Substitutions in a minibinder against mitochondrial zinc maintenance protein 1

The target is mitochondrial zinc maintenance protein 1 from Onygenales.

Target sequence: MTLTVQALESVTYKHGVTMAFRHLYRTALKTVQYSSPSRYVIRWVLRSSFRKGTDVDFNPRRIVNTLHFLENASQLGSLERKILKTLTMVRYWQQPHIACNSPMVIGRIPRPQSIGARQFNRTLHLLNESMGLCLK

Starting binder sequence: DEEEEREELRMAFELGRLILKLGIKRAEEADGEDREEYIRRYKNMLKDLNAAEEAFHEVTDKYAEIMEEFAKLSKKRIEEEEEEEEQ

Co-folded model of the target and the binder:
Amino acid sequence: MTLTVQALESVTYKHGVTMAFRHLYRTALKTVQYSSPSRYVIRWVLRSSFRKGTDVDFNPRRIVNTLHFLENASQLGSLERKILKTLTMVRYWQQPHIACNSPMVIGRIPRPQSIGARQFNRTLHLLNESMGLCLK
Amino acid sequence: DEEEEREELRMAFELGRLILKLGIKRAEEADGEDREEYIRRYKNMLKDLNAAEEAFHEVTDKYAEIMEEFAKLSKKRIEEEEEEEEQ
């Protein structure tokens, strides 16, 4: 059941991306206990990040570290769990259908990233760099 | 809309605090020679982050007070100009 760096490095990029997506998605869903709002947010975030990724951006070590982070987040009261909940809450509000769901916004350009969202993403980037993760 | 942006910023500070707390937890679990120094540095960073959030709110509150006062003065000035035109 545990995905390893060696397993991801031993296959083609396309196969490795599929393996990473499935493990990240399954693990994240289990951690949020398959709740409705969170599961759709996780799916959207993962699909978005993997659509934008290239073989240069593929990092098996960060994927494995992120899986371990998510496993730790399954523990009630853990800091990892609080981080994941904070991330899913922010990403929930950033989904395109939430941001452009008003009839009054037909034809409107998607909302530009706010100062708060930029600072949140910068802070998340620092977490990823300091702990070798690829949270999105 | 404005409320959502304030909440995103609050979440950014909250994430920062959680990251520092995770760093402290991991440093406490390490047996390195510099263990206590890393813990001290992370705790100081946590204090600084909380102070930065307070300072940000103070600046934001002061800005709002100034703009509200400006709006009141502008409205009053317009009303006074209209009364003077009555002769």

Every structure and effect on binding here is a computed prediction, not a measurement.

Is the starting binder improved by Glu8Ala?

Prediction: It appears not; little changes. Glu8, on the binder's first helix, hydrogen-bonds to target Ser114 and rests against Gly116 and Ala117. Alanine cannot form that bond, but the variant's placement is too uncertain to interpret. The starting design remains the reference, meaning the best design so far.

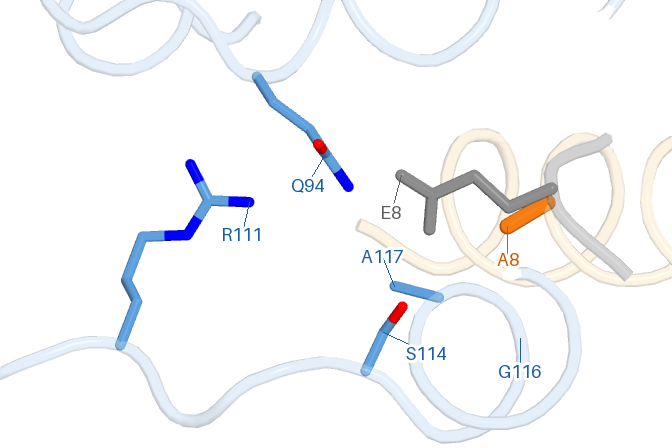
Glu8Ala near target Ser114, Gly116 and Ala117, with the old side chain gray, the new one orange and target residues blue. Here and below, any dashes link polar atoms that lie close in one sampled model; the description keeps to bonds found in a majority of the models.

Does Leu22Trp leave binding intact?

Prediction: No, it impairs binding. Leu22, farther along the first helix, lies against the target's hydrophobic Leu79 and Met131. Tryptophan may be too bulky there, although no reliable pose emerges to confirm this. Leu22 stays.

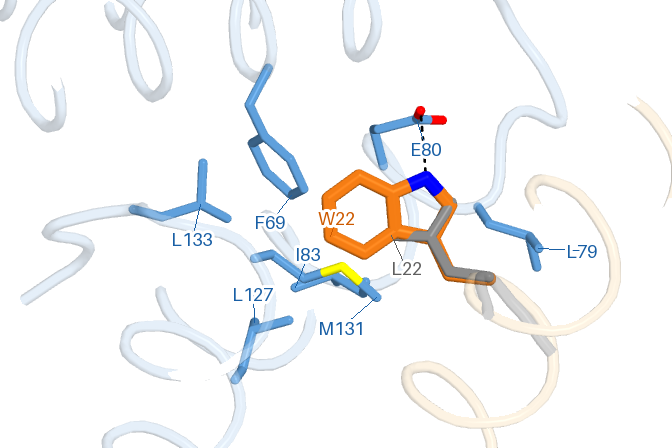
Leu22Trp with target Phe69, Leu79, Ile83, Leu127 and Met131.

Is the Ile19Val variant worse at binding than the reference?

Prediction: No, it is better. On the first helix, Ile19 touches target Thr123 and Leu127, whereas valine keeps only Leu127, and binder Leu9 loses contact with Gln119. These losses do not explain the gain, though a smaller branched side chain may let the helix settle more comfortably. This variant becomes the reference.

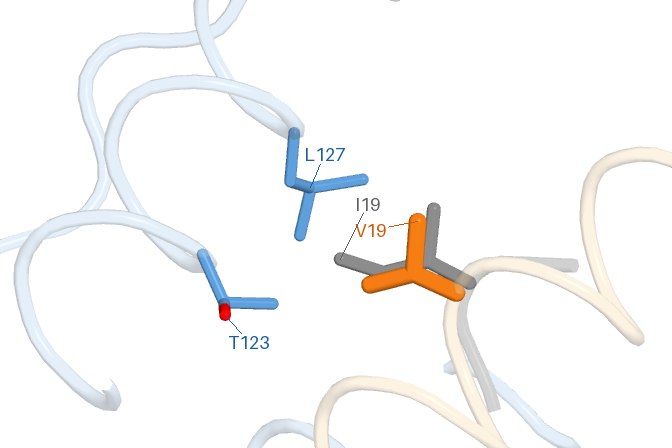
Ile19Val beside target Thr123 and Leu127.

Should the Arg26Ile variant be expected to bind worse than the reference?

Prediction: No, about the same. Both side chains reach target Met131 from the first helix, suggesting that isoleucine can stand in for the nonpolar stem of arginine. Binder Glu4 loses its contact with Trp93, at no evident cost. Arg26 is retained.

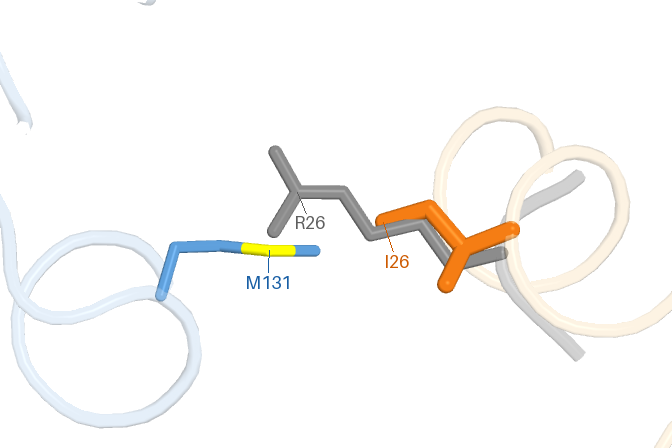
Arg26Ile beside target Met131.

Is the binder improved by Ala12Val?

Prediction: It appears not; binding worsens. Ala12 faces target Gln119 and Phe120 from the first helix. A branched side chain may be hard to accommodate with the present neighbors, but the modelled complex is too uncertain to say. The reference is unchanged.

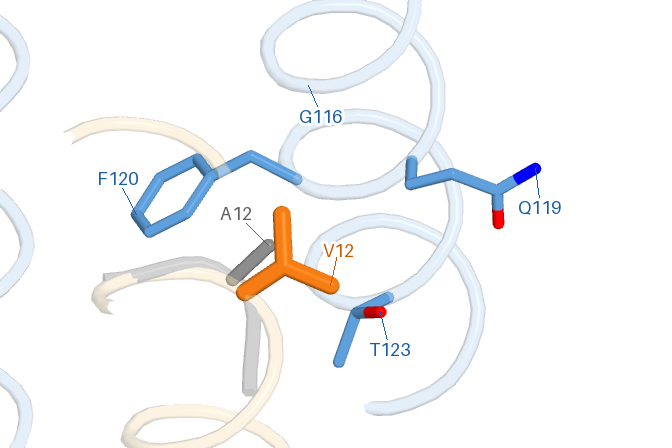
Ala12Val near target Gly116, Gln119, Phe120 and Thr123.

Does Gly16Thr leave binding intact?

Prediction: Yes, essentially untouched. Gly16, in the first helix, only grazes target Thr123, while threonine hydrogen-bonds to it. A new hydrogen bond can bring little net benefit when it replaces bonds to water, which may apply here. The substitution is set aside.

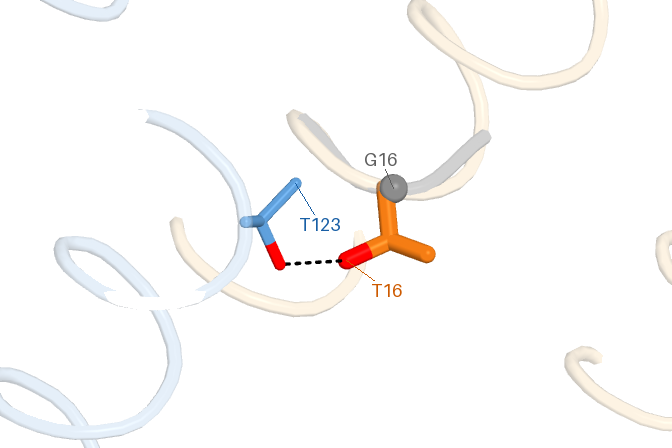
Gly16Thr beside target Thr123.

Is the Phe13Tyr variant worse at binding than the reference?

Prediction: No, they are comparable. Neither ring at this first-helix position makes lasting contact with the target, so the added hydroxyl presumably has no partner there. A salt bridge appears between binder Glu8 and target Arg111 without a clear benefit. Phe13 stays.

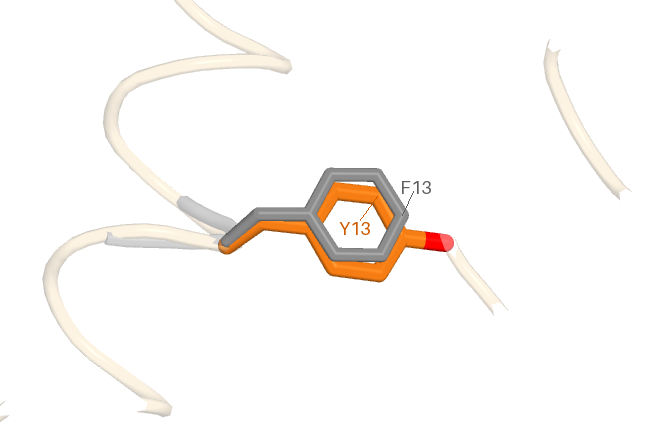
Phe13Tyr, with no target residue near enough to draw.

Should a variant combining Met11Leu, Ala12Val, Gly16Thr and Glu54Lys bind worse than the reference?

Prediction: No, it should bind better. On the first helix, Leu11 keeps methionine's contacts with target Met89 and Val90 but gives up Thr86 and Phe120. Val12 sits against Gln119 and Phe120, as alanine did, and Thr16 both touches and hydrogen-bonds to Thr123. Position 54, on the second helix, stays clear of the target. Binder Leu15 trades Leu124 for Thr86 and Leu87, and Glu8 gains a hydrogen bond to Gln94.

No single substitution can take the credit. Ala12Val alone was unfavorable and Gly16Thr alone neutral, so their effects may depend on their neighbors. All four are carried into the new reference.

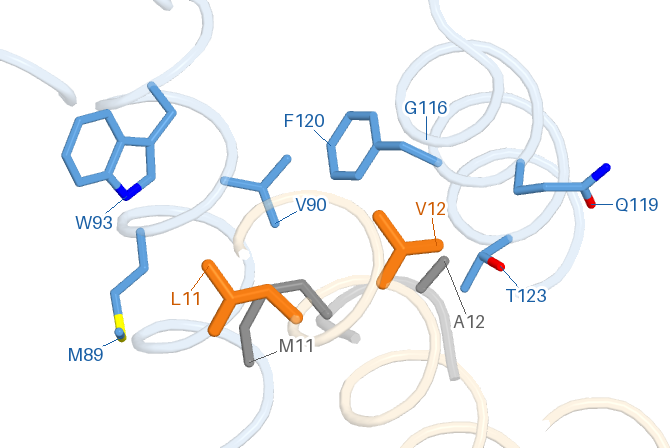
Met11Leu and Ala12Val with target Met89, Val90, Gln119 and Phe120.

Is the binder improved by Glu8Gln?

Prediction: It appears so, and by a large margin. Glu8 hydrogen-bonds to target Gln94 and Ser114 and touches Gly116, whereas Gln8 lies against Trp93. The binder shifts: Val12 leaves Gln119 and Phe120 for Gly116, Leu15 leaves Thr123 and gains Val90, and Val19 reaches Ile83.

A neutral amide may suit the tryptophan ring better than a carboxylate, allowing closer hydrophobic packing along the helix. Removing the charge is probably not the whole explanation, since alanine brought no gain in the starting design. This variant becomes the reference.

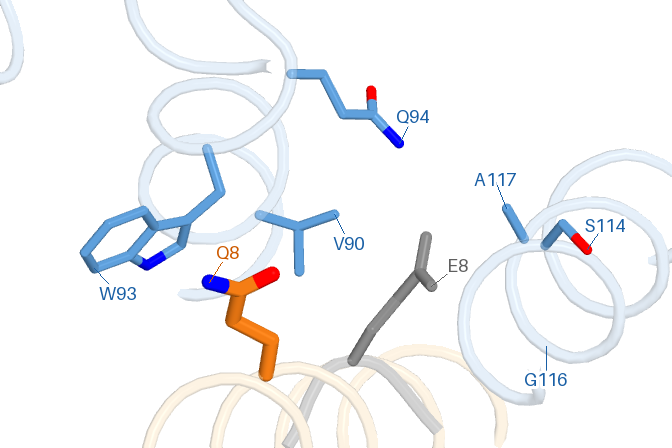
Glu8Gln near target Trp93, Gln94, Ser114 and Gly116.

Does the combination of Leu20Met, Tyr38Asn, Met45Arg and Leu49Phe leave binding intact?

Prediction: No, it impairs binding severely. In the reference, first-helix Leu20 touches target Thr123. From the second helix, Tyr38 covers Leu126, Glu129 and Ser130, Met45 meets Arg122, Thr123 and Leu126, and Leu49 brushes Gln119. None of the replacements holds a steady contact, and the binder moves, taking Gln8 off Trp93.

Losing the second helix's nonpolar support is a plausible cause, and Arg45 could also be repelled by target Arg122, but the effects cannot be separated. The reference stands.

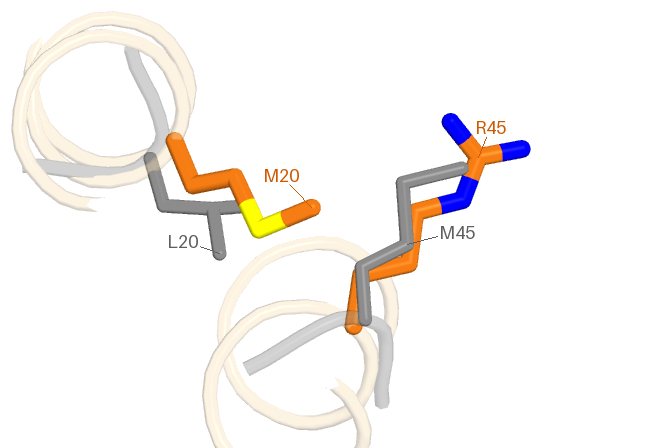
Met45Arg and Leu20Met, with the old binder laid onto the new pose and no target residue near enough to draw.

Is the Tyr38Gly variant worse at binding than the reference?

Prediction: Yes, far worse. Glycine loses the ring's packing against target Leu126, Glu129 and Ser130, and it may also loosen the second helix. The effect reaches the first helix, where Gln8 leaves Trp93 and Val12 slips from Val90 and Gly116 back to Gln119 and Phe120. Tyr38 appears to brace the whole arrangement and is kept.

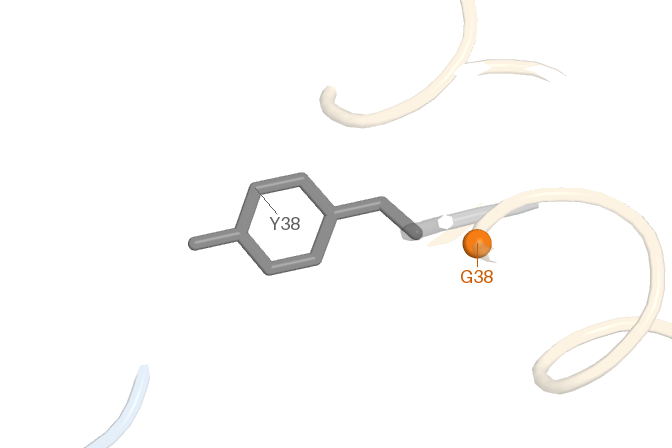
Tyr38Gly, with the old binder laid onto the new pose and no target residue near enough to draw.

Should the Glu4Trp variant be expected to bind worse than the reference?

Prediction: Yes, much worse. Near the start of the first helix, both glutamate and tryptophan touch target Trp93. With the large ring, however, the binder shifts, Gln8 loses Trp93, and Val12 again returns to Gln119 and Phe120. The added bulk may displace a better arrangement around Trp93. Glu4 stays.

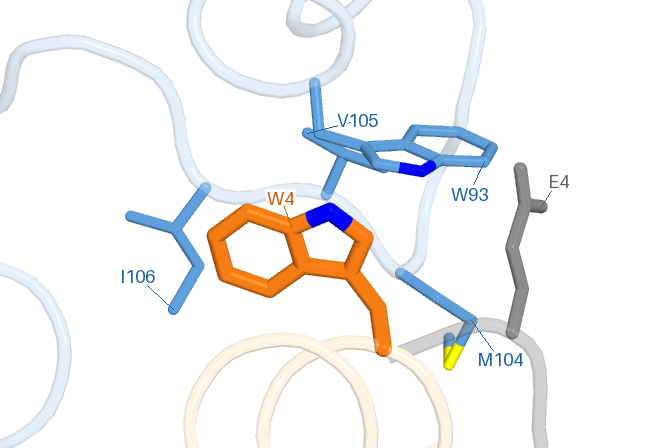
Glu4Trp near target Trp93, Met104, Val105 and Ile106.

Is the binder improved by Leu49Glu?

Prediction: It appears not; binding is about the same. Either side chain only skims target Gln119, so this second-helix position probably contributes little. Neighboring binder Asp48 swaps a backbone hydrogen bond with Gln119 for a salt bridge to Arg122, and Leu11 loses Val90. The reference is unchanged.

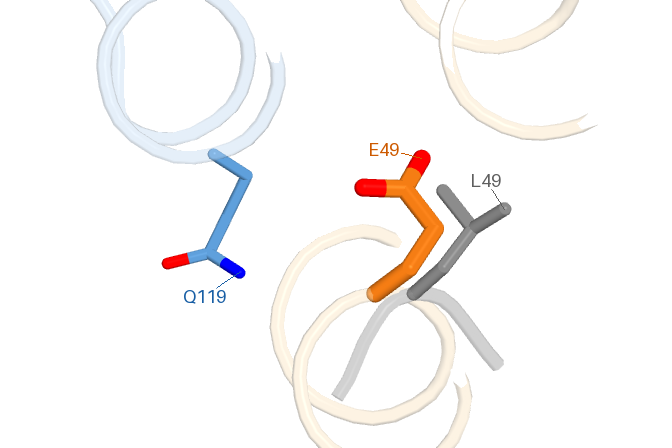
Leu49Glu beside target Gln119.

Do Glu5Ala, Leu15Glu, Leu22Tyr and Ala52Ser together leave binding intact?

Prediction: No, they weaken it greatly. Ala5 loses the first helix's salt bridge to target Arg111. Leu15 sits among Ile83, Thr86, Leu87, Val90 and Phe120, of which glutamate keeps only Thr86. Tyr22 retains most of leucine's neighbors, losing Phe69 and adding a hydrogen bond to Glu80. On the second helix, Ser52 turns a marginal contact with Gln119 into a hydrogen bond.

Placing a charge in the hydrophobic site at position 15 is the likeliest problem, though it is not tested alone. None of these substitutions is kept.

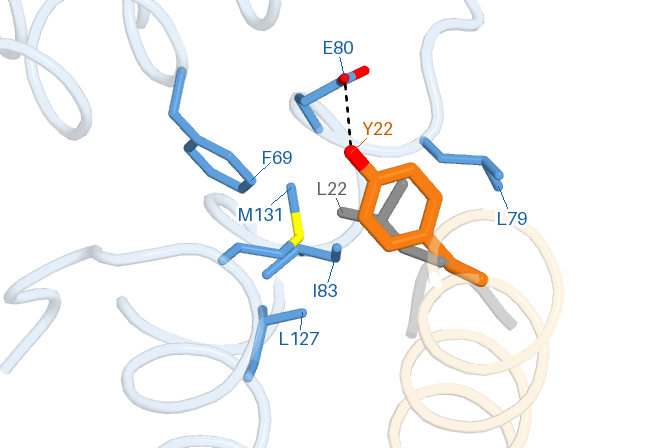
Leu22Tyr with target Phe69, Leu79, Glu80, Ile83, Leu127 and Met131.

Is the variant with Glu5Ile, Leu9Phe, Gly23Asp and Arg41Ile worse at binding than the reference?

Prediction: Yes, far worse. In the reference's first helix, Glu5 pairs with target Arg111, Leu9 rests on Pro112, and Gly23 lies just within reach of Leu127. Arg41, on the second helix, touches Leu126 and pairs with Glu129. The substitutions remove the charges behind both salt bridges and put an acid near a leucine. Any of this could matter, but without a trustworthy pose the cause remains open. The reference stands.

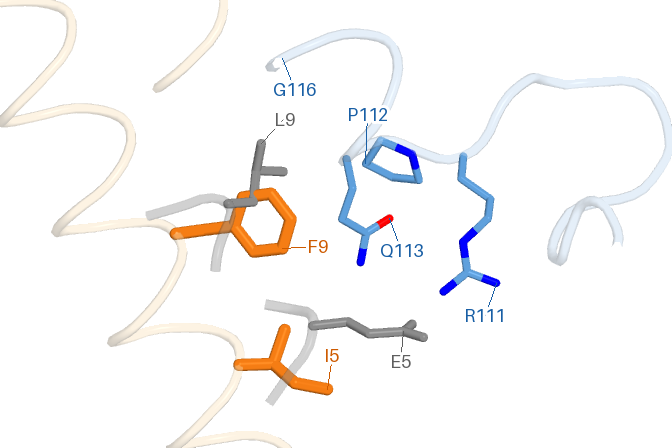
Leu9Phe and Glu5Ile near target Arg111, Pro112 and Gln113, with the variant laid onto the earlier design's pose.

Should the Arg41Asn variant be expected to bind worse than the reference?

Prediction: Yes, worse. Asparagine still touches target Leu126, but the short, neutral side chain loses the salt bridge to Glu129. With no other contact changing, that charge pair is the probable reason. Arg41 is retained.

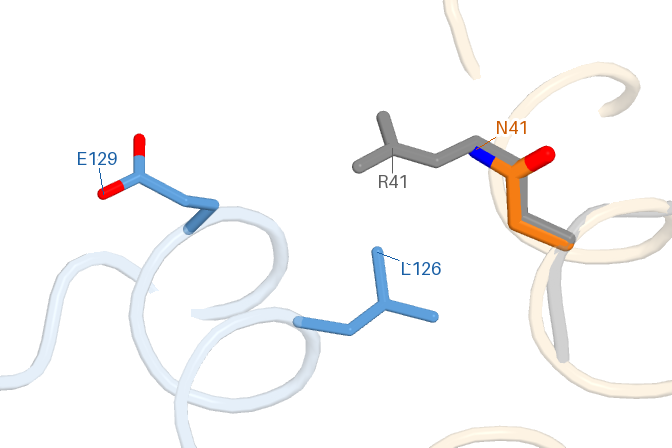
Arg41Asn beside target Leu126 and Glu129.

Is the binder improved by Leu11Ala?

Prediction: It appears not; there is no clear change. Leucine's contacts with target Thr86, Met89 and Val90 give way to an alanine contact with Trp93, while binder Thr16 gains Phe120. These may offset the loss, suggesting that position 11 does not require bulk. Leu11 stays in the reference.

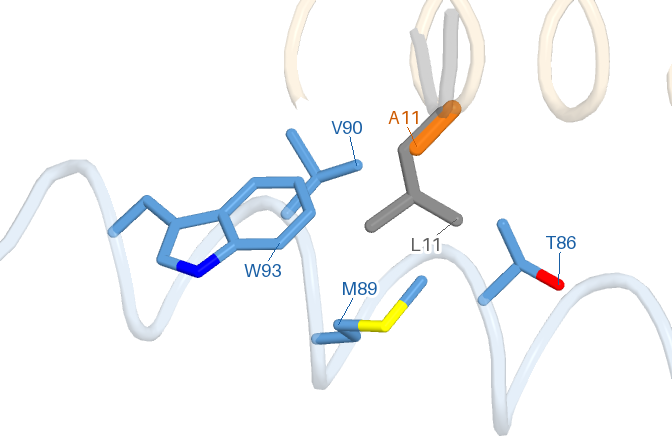
Leu11Ala with target Thr86, Met89, Val90 and Trp93.

Does Thr16Gln leave binding intact?

Prediction: No, it impairs binding sharply. Glutamine keeps threonine's contact with target Thr123 and adds a hydrogen bond, but the binder shifts. Leu9 moves against Ile115 and Gly116, Gln8 loses Trp93, and Val12 loses Val90 and Gly116. The longer side chain probably does not fit the reference's pose. Thr16 stays.

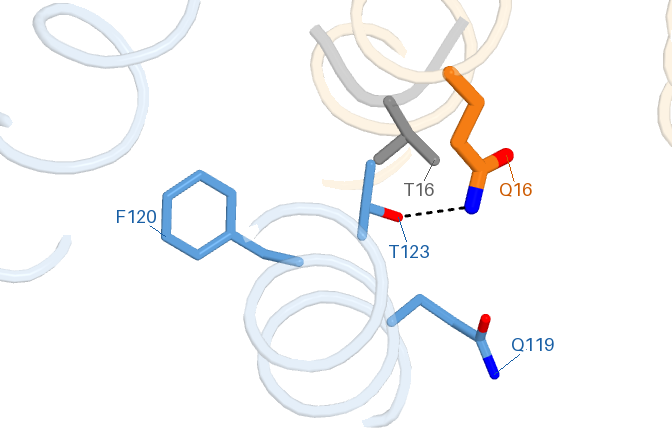
Thr16Gln near target Gln119, Phe120 and Thr123.

Is the variant with Thr16Lys, Tyr38Leu, Ile39Val and Asp48Glu worse at binding than the reference?

Prediction: Yes, far worse. Lys16 still touches target Thr123 and adds hydrogen bonds to it and Gln119. On the second helix, Leu38 loses tyrosine's contacts, Glu48 loses the backbone hydrogen bond with Gln119, and position 39 remains out of contact. The binder again shifts, separating Gln8 from Trp93. The result fits the single substitutions that lengthened residue 16 or removed the ring at 38, though blame cannot be apportioned. The reference stands.

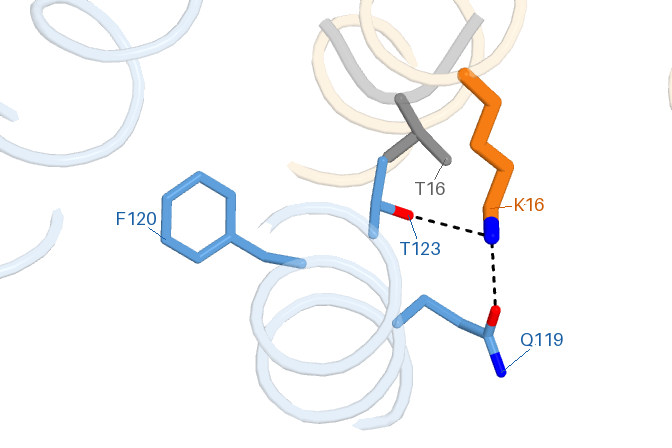
Thr16Lys near target Gln119, Phe120 and Thr123.

The best design overall is the reference established by Glu8Gln, which also carries Met11Leu, Ala12Val, Gly16Thr, Ile19Val and Glu54Lys. It is predicted to bind far better than the starting design, with a confidently modelled interface.

Final binder sequence: DEEEEREQLRLVFELTRLVLKLGIKRAEEADGEDREEYIRRYKNMLKDLNAAEKAFHEVTDKYAEIMEEFAKLSKKRIEEEEEEEEQ

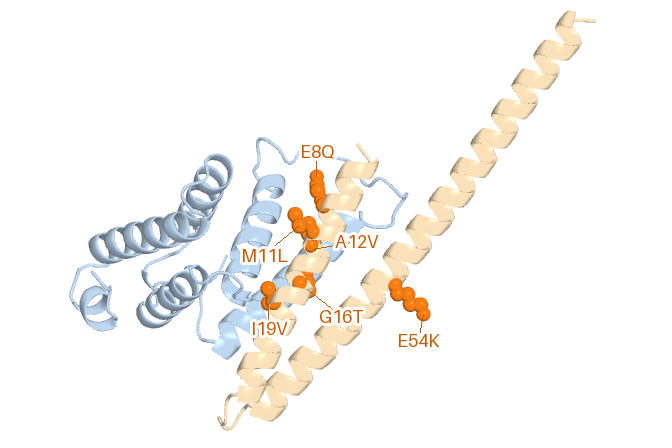
The final complex, with the target pale blue, the binder pale orange and side chains that differ from the start as orange spheres.

The predictions favor a first helix that lays moderately sized hydrophobic side chains along the target: Val12 against Val90 and Gly116, Leu15 among Ile83, Leu87, Val90 and Phe120, Val19 against Ile83 and Leu127, and Leu22 between Phe69, Leu79 and Met131. They also favor neutral Gln8 against target Trp93 and compact Thr16 against Thr123.

On the second helix, the predictions favor aromatic Tyr38 over target Leu126 and Ser130, and positively charged Arg41 opposite Glu129. Binder Tyr42 and Met45 also cover Leu126, and Glu5 pairs with Arg111, although none of these is tested alone. Binder positions 11, 13, 26 and 49 tolerate the single substitutions tried.

The predictions argue against tryptophan at binder positions 4 and 22, a long side chain at 16, loss of the ring at 38 or the charge at 41 and, less certainly, an acid at 15. In these models, an extra hydrogen bond does not make up for disturbing the way both helices sit on the target.